# A minibinder on the surface of TrpR YerC/YecD

The binder covers a mostly helical surface of TrpR YerC/YecD, a protein from Oscillospiraceae. Arginines, tyrosines and threonines line this surface, with a few aspartates at its edges.

Target sequence: MIDRIKDSNTDKLAAGIVCIRTVEEAYRFLSDLCTISEITEMSKRLTAAEMLREGNTYNEIAEKTHLSTATITRVNRALRYGSDGYSMVLDRIGK

Starting binder, 66 residues in three helices: SRREARREAILALQERASEETLDKIDDIFDRYDELLVQNGGNLPDEVEDAFEDSLLDEIVAVVENQ

The structures and outcomes here are computer predictions, not measurements. Each trial makes one or more swaps in the binder and is compared with the baseline, the best design up to that point.

## Around the target's Arg80 and Tyr81

What happens when R7D, E19K and F29D are made together? Predicted affinity is far lower, and the baseline stays. The binder's Arg7 packs on the target's Arg80 and Tyr81, its Glu19 forms a salt bridge with Arg4, and its Phe29 lies against Arg77 and Tyr81. The variant has no reliable pose. Two charge reversals and a carboxylate in place of a ring are all plausible causes.

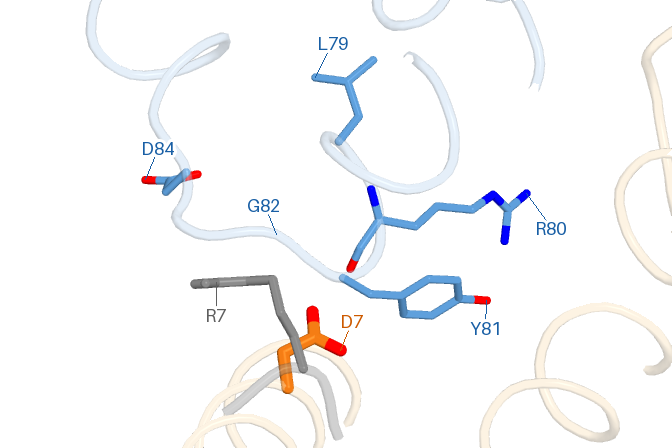
R7D near the target's Arg80, Tyr81 and Asp84, with the designs superimposed, the old side chain gray, the new one orange and target residues blue. Here and below, any dashes link polar atoms that lie close in one sampled model; the text counts only contacts that most of the models share.

What does E48N do alone? It gives higher predicted affinity and becomes the baseline. In the binder's third helix, Glu48 trades its salt bridge to the target's Arg80 for a hydrogen bond from Asn48. The binder's Glu52 already pairs with that arginine, so a second negative charge nearby may be unnecessary.

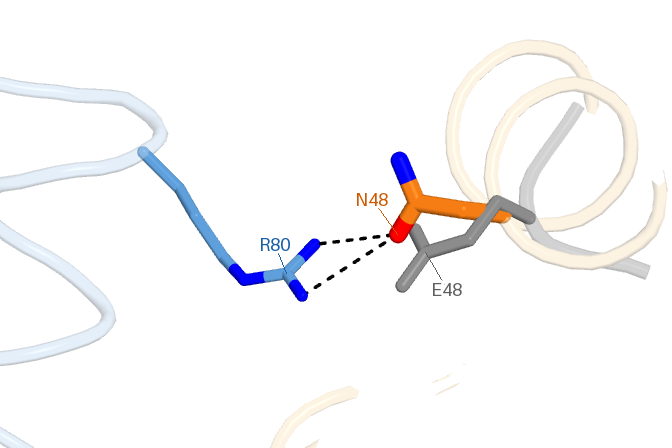
E48N beside the target's Arg80.

How do R7A, N48F and D57A fare? Predicted affinity falls a long way, so none is kept. The swaps remove the binder's Arg7, which touches the target's Arg80, Tyr81 and Asp84 and hydrogen-bonds to the Gly82 backbone, along with the new amide at position 48. The binder's Asp57 has no lasting target contact. No dependable pose emerges to show which change matters.

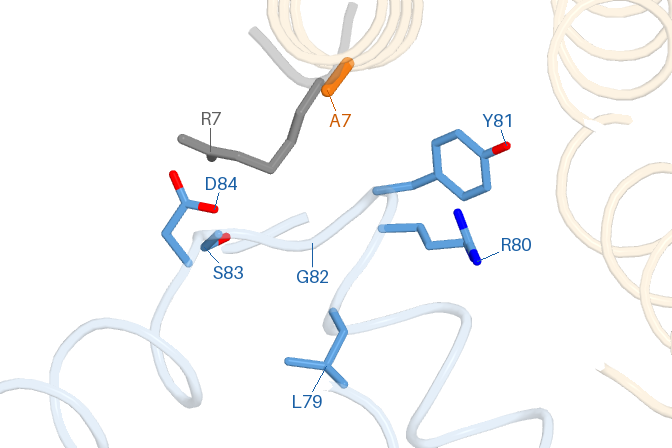
R7A with the target's Arg80, Tyr81, Gly82 and Asp84.

And L22P, N42E and E52Q? Predicted affinity is much lower, and the baseline holds. The binder's Leu22 rests on the target's Arg4, its Asn42 hydrogen-bonds to the backbone of Gly55 and Asn56, and its Glu52 engages Arg80 and Tyr81. The variant cannot be placed with confidence. Proline may disrupt the second helix, while glutamine gives up the charge facing Arg80.

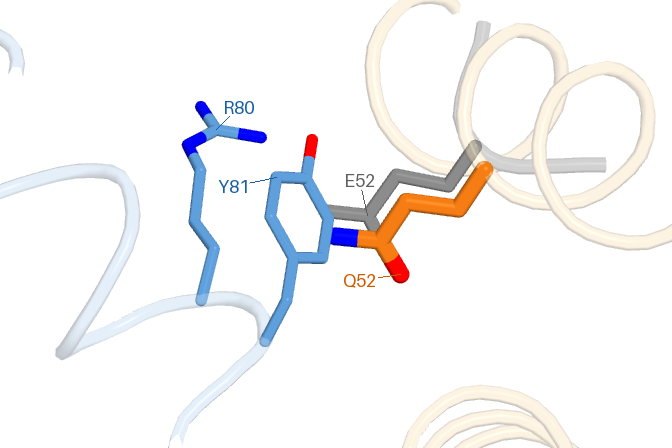
E52Q near the target's Arg80 and Tyr81, with the designs superimposed.

## The binder's loop and middle helix

What about R7A with G40N and N42V? Predicted affinity is higher, and all three swaps enter the baseline. The binder's Ala7 only grazes the target's Arg80 and Tyr81. In the loop, Asn40 keeps glycine's backbone hydrogen bond to the target's Tyr58, packs on Thr57 and Asn59, and adds bonds to the backbone of Tyr58 and Asn59. The binder's Val42 trades hydrogen bonds for packing on Thr57, and its Asp26 gains a salt bridge to Arg77. A closer-fitting loop may explain the gain, though no swap is isolated.

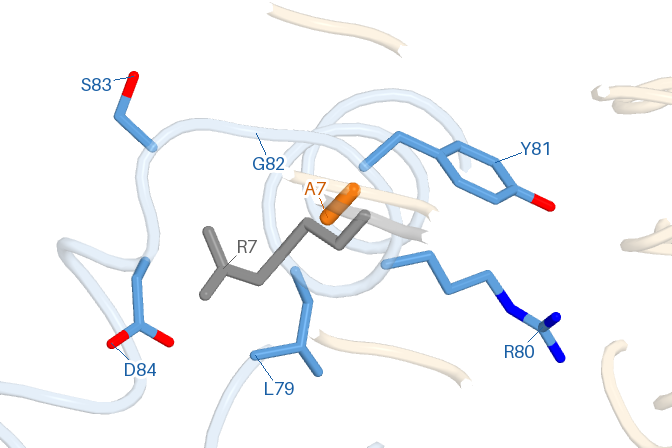
R7A beside the target's Arg80, Tyr81 and Asp84.

Where do L11V, L22W and F29W lead? They give far lower predicted affinity and are dropped. The binder takes a different pose: position 11 moves from the target's Gly82 to Thr73, Arg77, Arg80 and Tyr81, and position 22 moves from the edge of Arg4 to Tyr81. The binder's Trp29 meets Thr73, Arg74 and Arg77, losing Tyr81. The two bulky indoles may not fit the earlier arrangement.

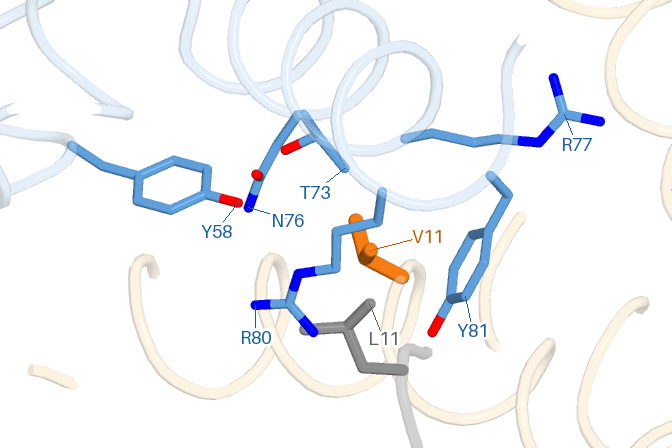
L11V among the target's Thr73, Arg77, Arg80 and Tyr81, with the designs superimposed.

What comes of F29V, D30W and N40S? Predicted affinity drops steeply, leaving the baseline in place. In the altered pose, the binder's Val29 sits on the target's Ala70 and Thr71 instead of Arg77 and Tyr81. Its Trp30, unable to form aspartate's salt bridge to Arg77, lies against Glu38, Glu41, Met42 and Arg45. The binder's Ser40 makes no steady contact. Losing a ring, a charge and the loop's bonds together probably leaves too little to hold the old pose.

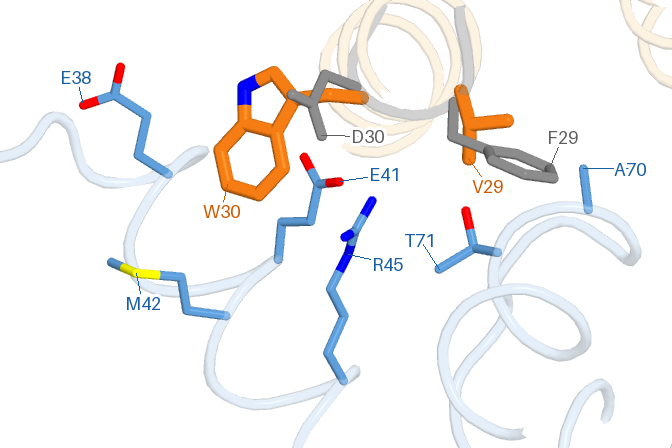
F29V and D30W with the target's Glu38, Met42, Arg45, Ala70 and Thr71, the designs superimposed.

How does the design respond to D26E, F29L and E52L? Predicted affinity is far lower, and the variant is set aside without a trustworthy pose. The binder's Asp26, paired with the target's Arg77, keeps its charge but lengthens. Leucines replace the ring against Arg77 and Tyr81 and the acid that pairs with Arg80. Even with greasy side chains in their place, the lost ring or charge could be costly.

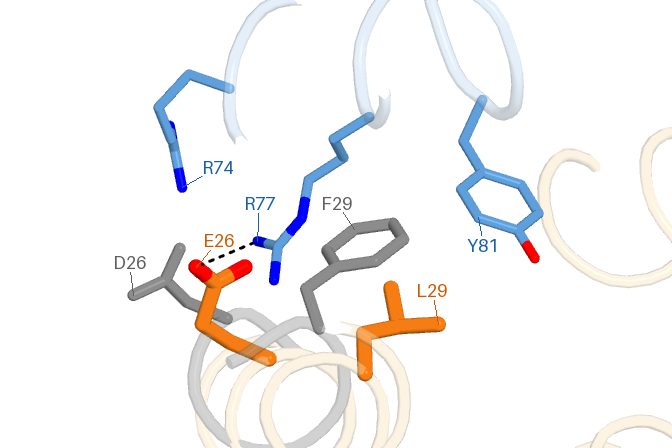
F29L and D26E near the target's Arg74, Arg77 and Tyr81.

## The target's tyrosines and arginines

What follows from L11K, V37I and N48F? Predicted affinity rises, making this the baseline. The binder's Lys11 leaves leucine's contact with the target's Gly82 to pack on Tyr81 and form a salt bridge with Asp84, a good use of a long chain with a charged tip. Its Ile37 keeps Tyr58 and touches Thr73 in place of Thr69, while its Phe48 packs on Arg80 instead of hydrogen-bonding to it.

Elsewhere, the binder's Gln14 bonds to the Tyr81 backbone and its Asp23 pairs with the target's Arg4. Its Leu36 and Arg3 both leave Arg80, the latter easing a like-charge approach, although its Glu8 now nears Asp84. The three swaps share the credit. Since R7A and N48F now both sit in the baseline, their earlier setback may reflect D57A or that particular combination.

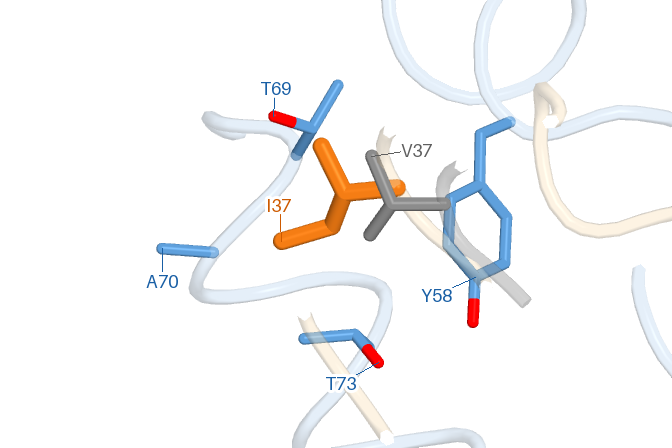
V37I among the target's Tyr58, Thr69 and Thr73.

Next, what of E19L, F29Y and E52Q? The result is much lower predicted affinity, and nothing carries forward. The binder's Tyr29 retains the packing on the target's Arg77 and Tyr81. Its Leu19 still touches Arg4, but the salt bridges there from positions 19 and 23 disappear. Its Gln52 loses the Arg80 bridge and the Tyr81 hydrogen bond, merely brushing that ring. The missing acids look like the likelier cause.

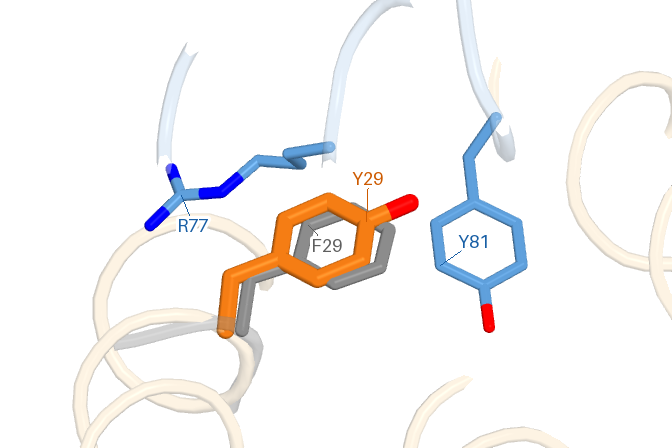
F29Y against the target's Arg77 and Tyr81.

What do L22R, D33N and L36I bring? Predicted affinity is lower, so the baseline stands. The binder's Arg22 puts a positive charge beside the target's Arg4, which loses its bridges to the binder's Glu19 and Asp23. Asn33 on the binder still packs on Thr73 but gives up the Arg77 bridge, while Ile36 touches Tyr58 as leucine does. A new hydrogen bond from the binder's Gln14 to Arg77 apparently cannot offset the poorer charge match.

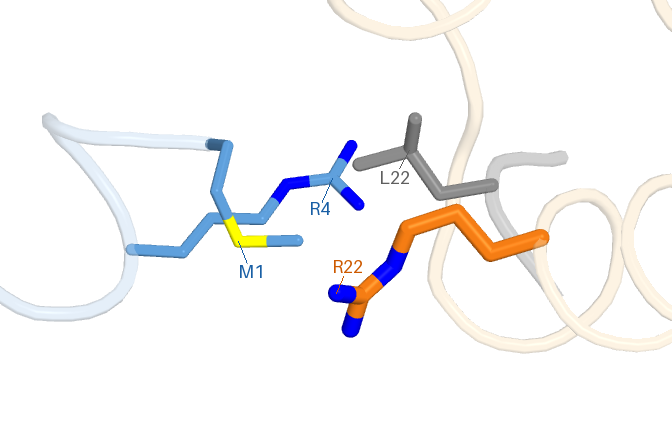
L22R beside the target's Met1 and Arg4.

What does F48W change? Predicted affinity is about the same, and phenylalanine stays. Either binder ring packs on the target's Arg80. Aromatic faces suit arginine's flat, charged end, but the larger ring seems to add nothing.

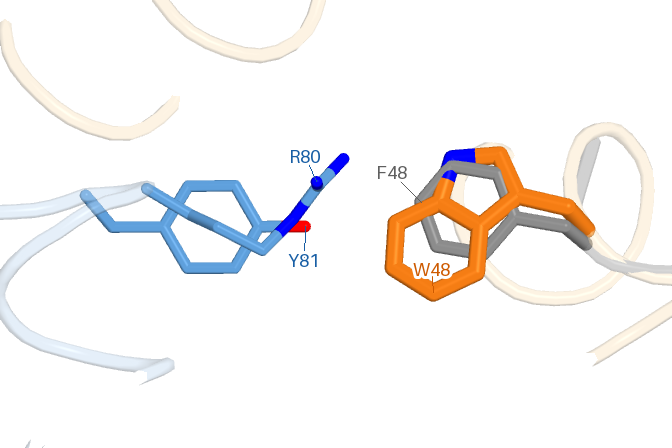
F48W near the target's Arg80 and Tyr81.

And A7V by itself? Predicted affinity barely moves, and alanine is retained. The binder's Val7 touches the target's Arg80 where Ala7 touches Tyr81, and its Glu8 no longer sits close to Asp84. Either small side chain appears acceptable here.

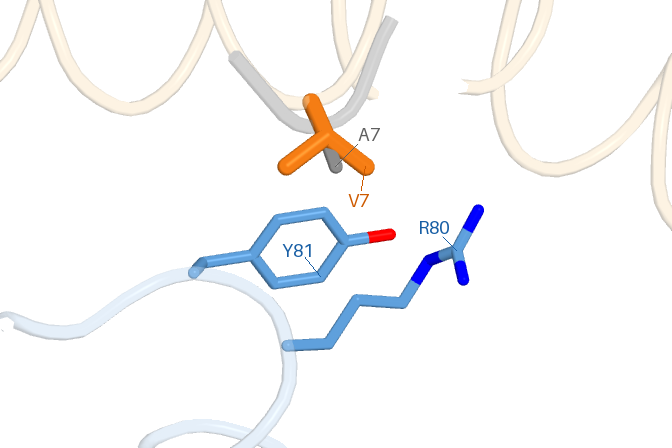
A7V near the target's Arg80 and Tyr81.

How do A7W, L22Y and L55E work out? Predicted affinity falls sharply, and the swaps are discarded. The binder's Trp7 and Tyr22 keep their positions' partners, the target's Tyr81 and Arg4 respectively. Its Glu55, however, loses leucine's contact with Tyr81, its Ile10 also leaves that ring, and its Lys11 no longer pairs with Asp84. Added bulk and charge may together disturb the hydrophobic pocket around the tyrosine.

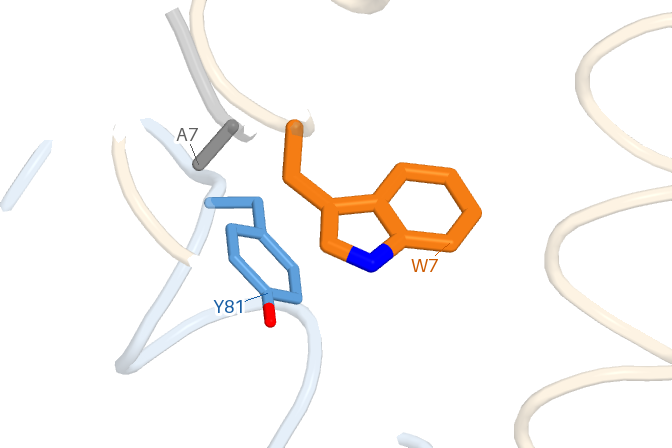
A7W beside the target's Tyr81, with the designs superimposed.

What is the effect of I10W, N40M and E52Y? Predicted affinity is far lower, and the baseline is unchanged. The binder's Ile10 and Glu52 both contact the target's Tyr81, so two large rings could crowd it, and tyrosine cannot supply the Arg80 salt bridge. Methionine lacks the amide with which the binder's Asn40 can bond around Thr57 and Asn59. Without a credible pose, these remain possibilities.

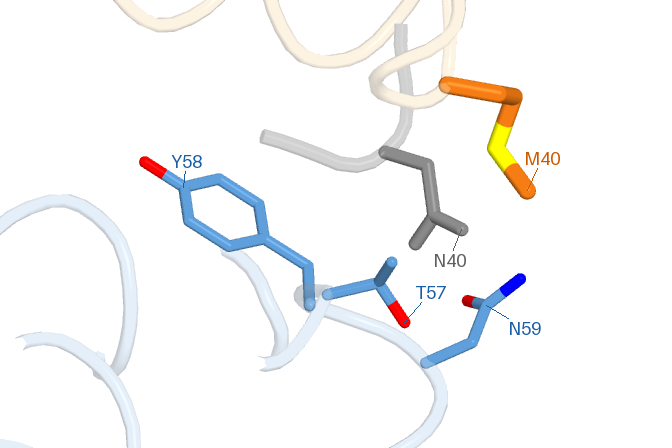
N40M near the target's Thr57, Tyr58 and Asn59, with the designs superimposed.

What happens with D33Q, L36M and G41V? Predicted affinity is again much lower, and none is adopted. The binder's Asp33 touches the target's Thr73 and pairs with Arg77, its Leu36 packs on Tyr58, and its Gly41 skims that ring. No convincing pose is found. Glutamine removes a charge, and valine may resist a loop shape that glycine permits.

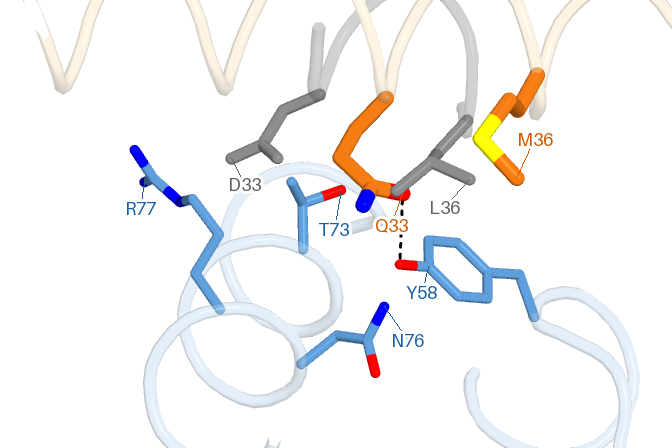
D33Q and L36M near the target's Tyr58, Thr73 and Arg77.

## The interface as a whole

The best design comes from the trial of L11K, V37I and N48F. Relative to the start it carries R7A, L11K, V37I, G40N, N42V and E48F, with far higher predicted affinity and a confidently modelled interface.

Final binder: SRREARAEAIKALQERASEETLDKIDDIFDRYDELLIQNNGVLPDEVFDAFEDSLLDEIVAVVENQ

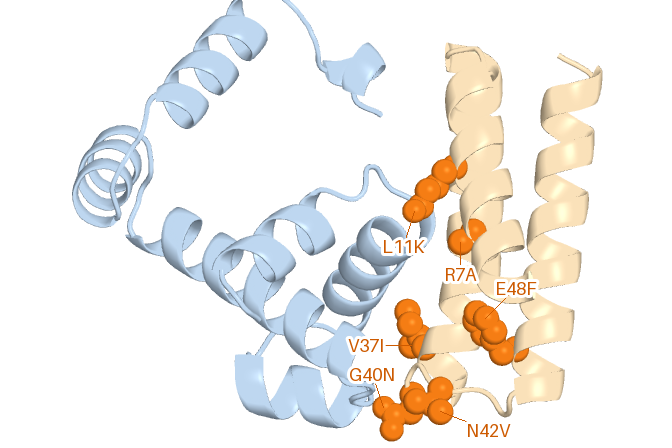
The final complex, with the target pale blue, the binder pale orange and side chains that differ from the start as orange spheres.

The predictions favor enclosing the target's Tyr81 with the binder's Ile10, Phe29 and Leu55, plus a small residue at 7 and a Lys11 that also reaches Asp84. They favor acids facing the target's arginines: binder positions 19, 23 and 26 for Arg4, 30 for Arg74 and Arg77, 33 for Arg77, and 52 for Arg80. Position 48 needs no charge, and phenylalanine or tryptophan serves about equally. Toward the target's Thr57, Tyr58 and Asn59, the favored design offers a hydrogen-bonding Asn40 and aliphatic side chains at 36, 37 and 42.

The predictions argue against removing those acids, placing positive charge beside the target's Arg4, putting proline in the middle helix, or crowding Tyr81 with large rings. Every variant that replaces the binder's Phe29 or Glu52 has far lower predicted affinity. Each also carries other swaps, so these warnings rest on combinations and do not fix the cost of any single change.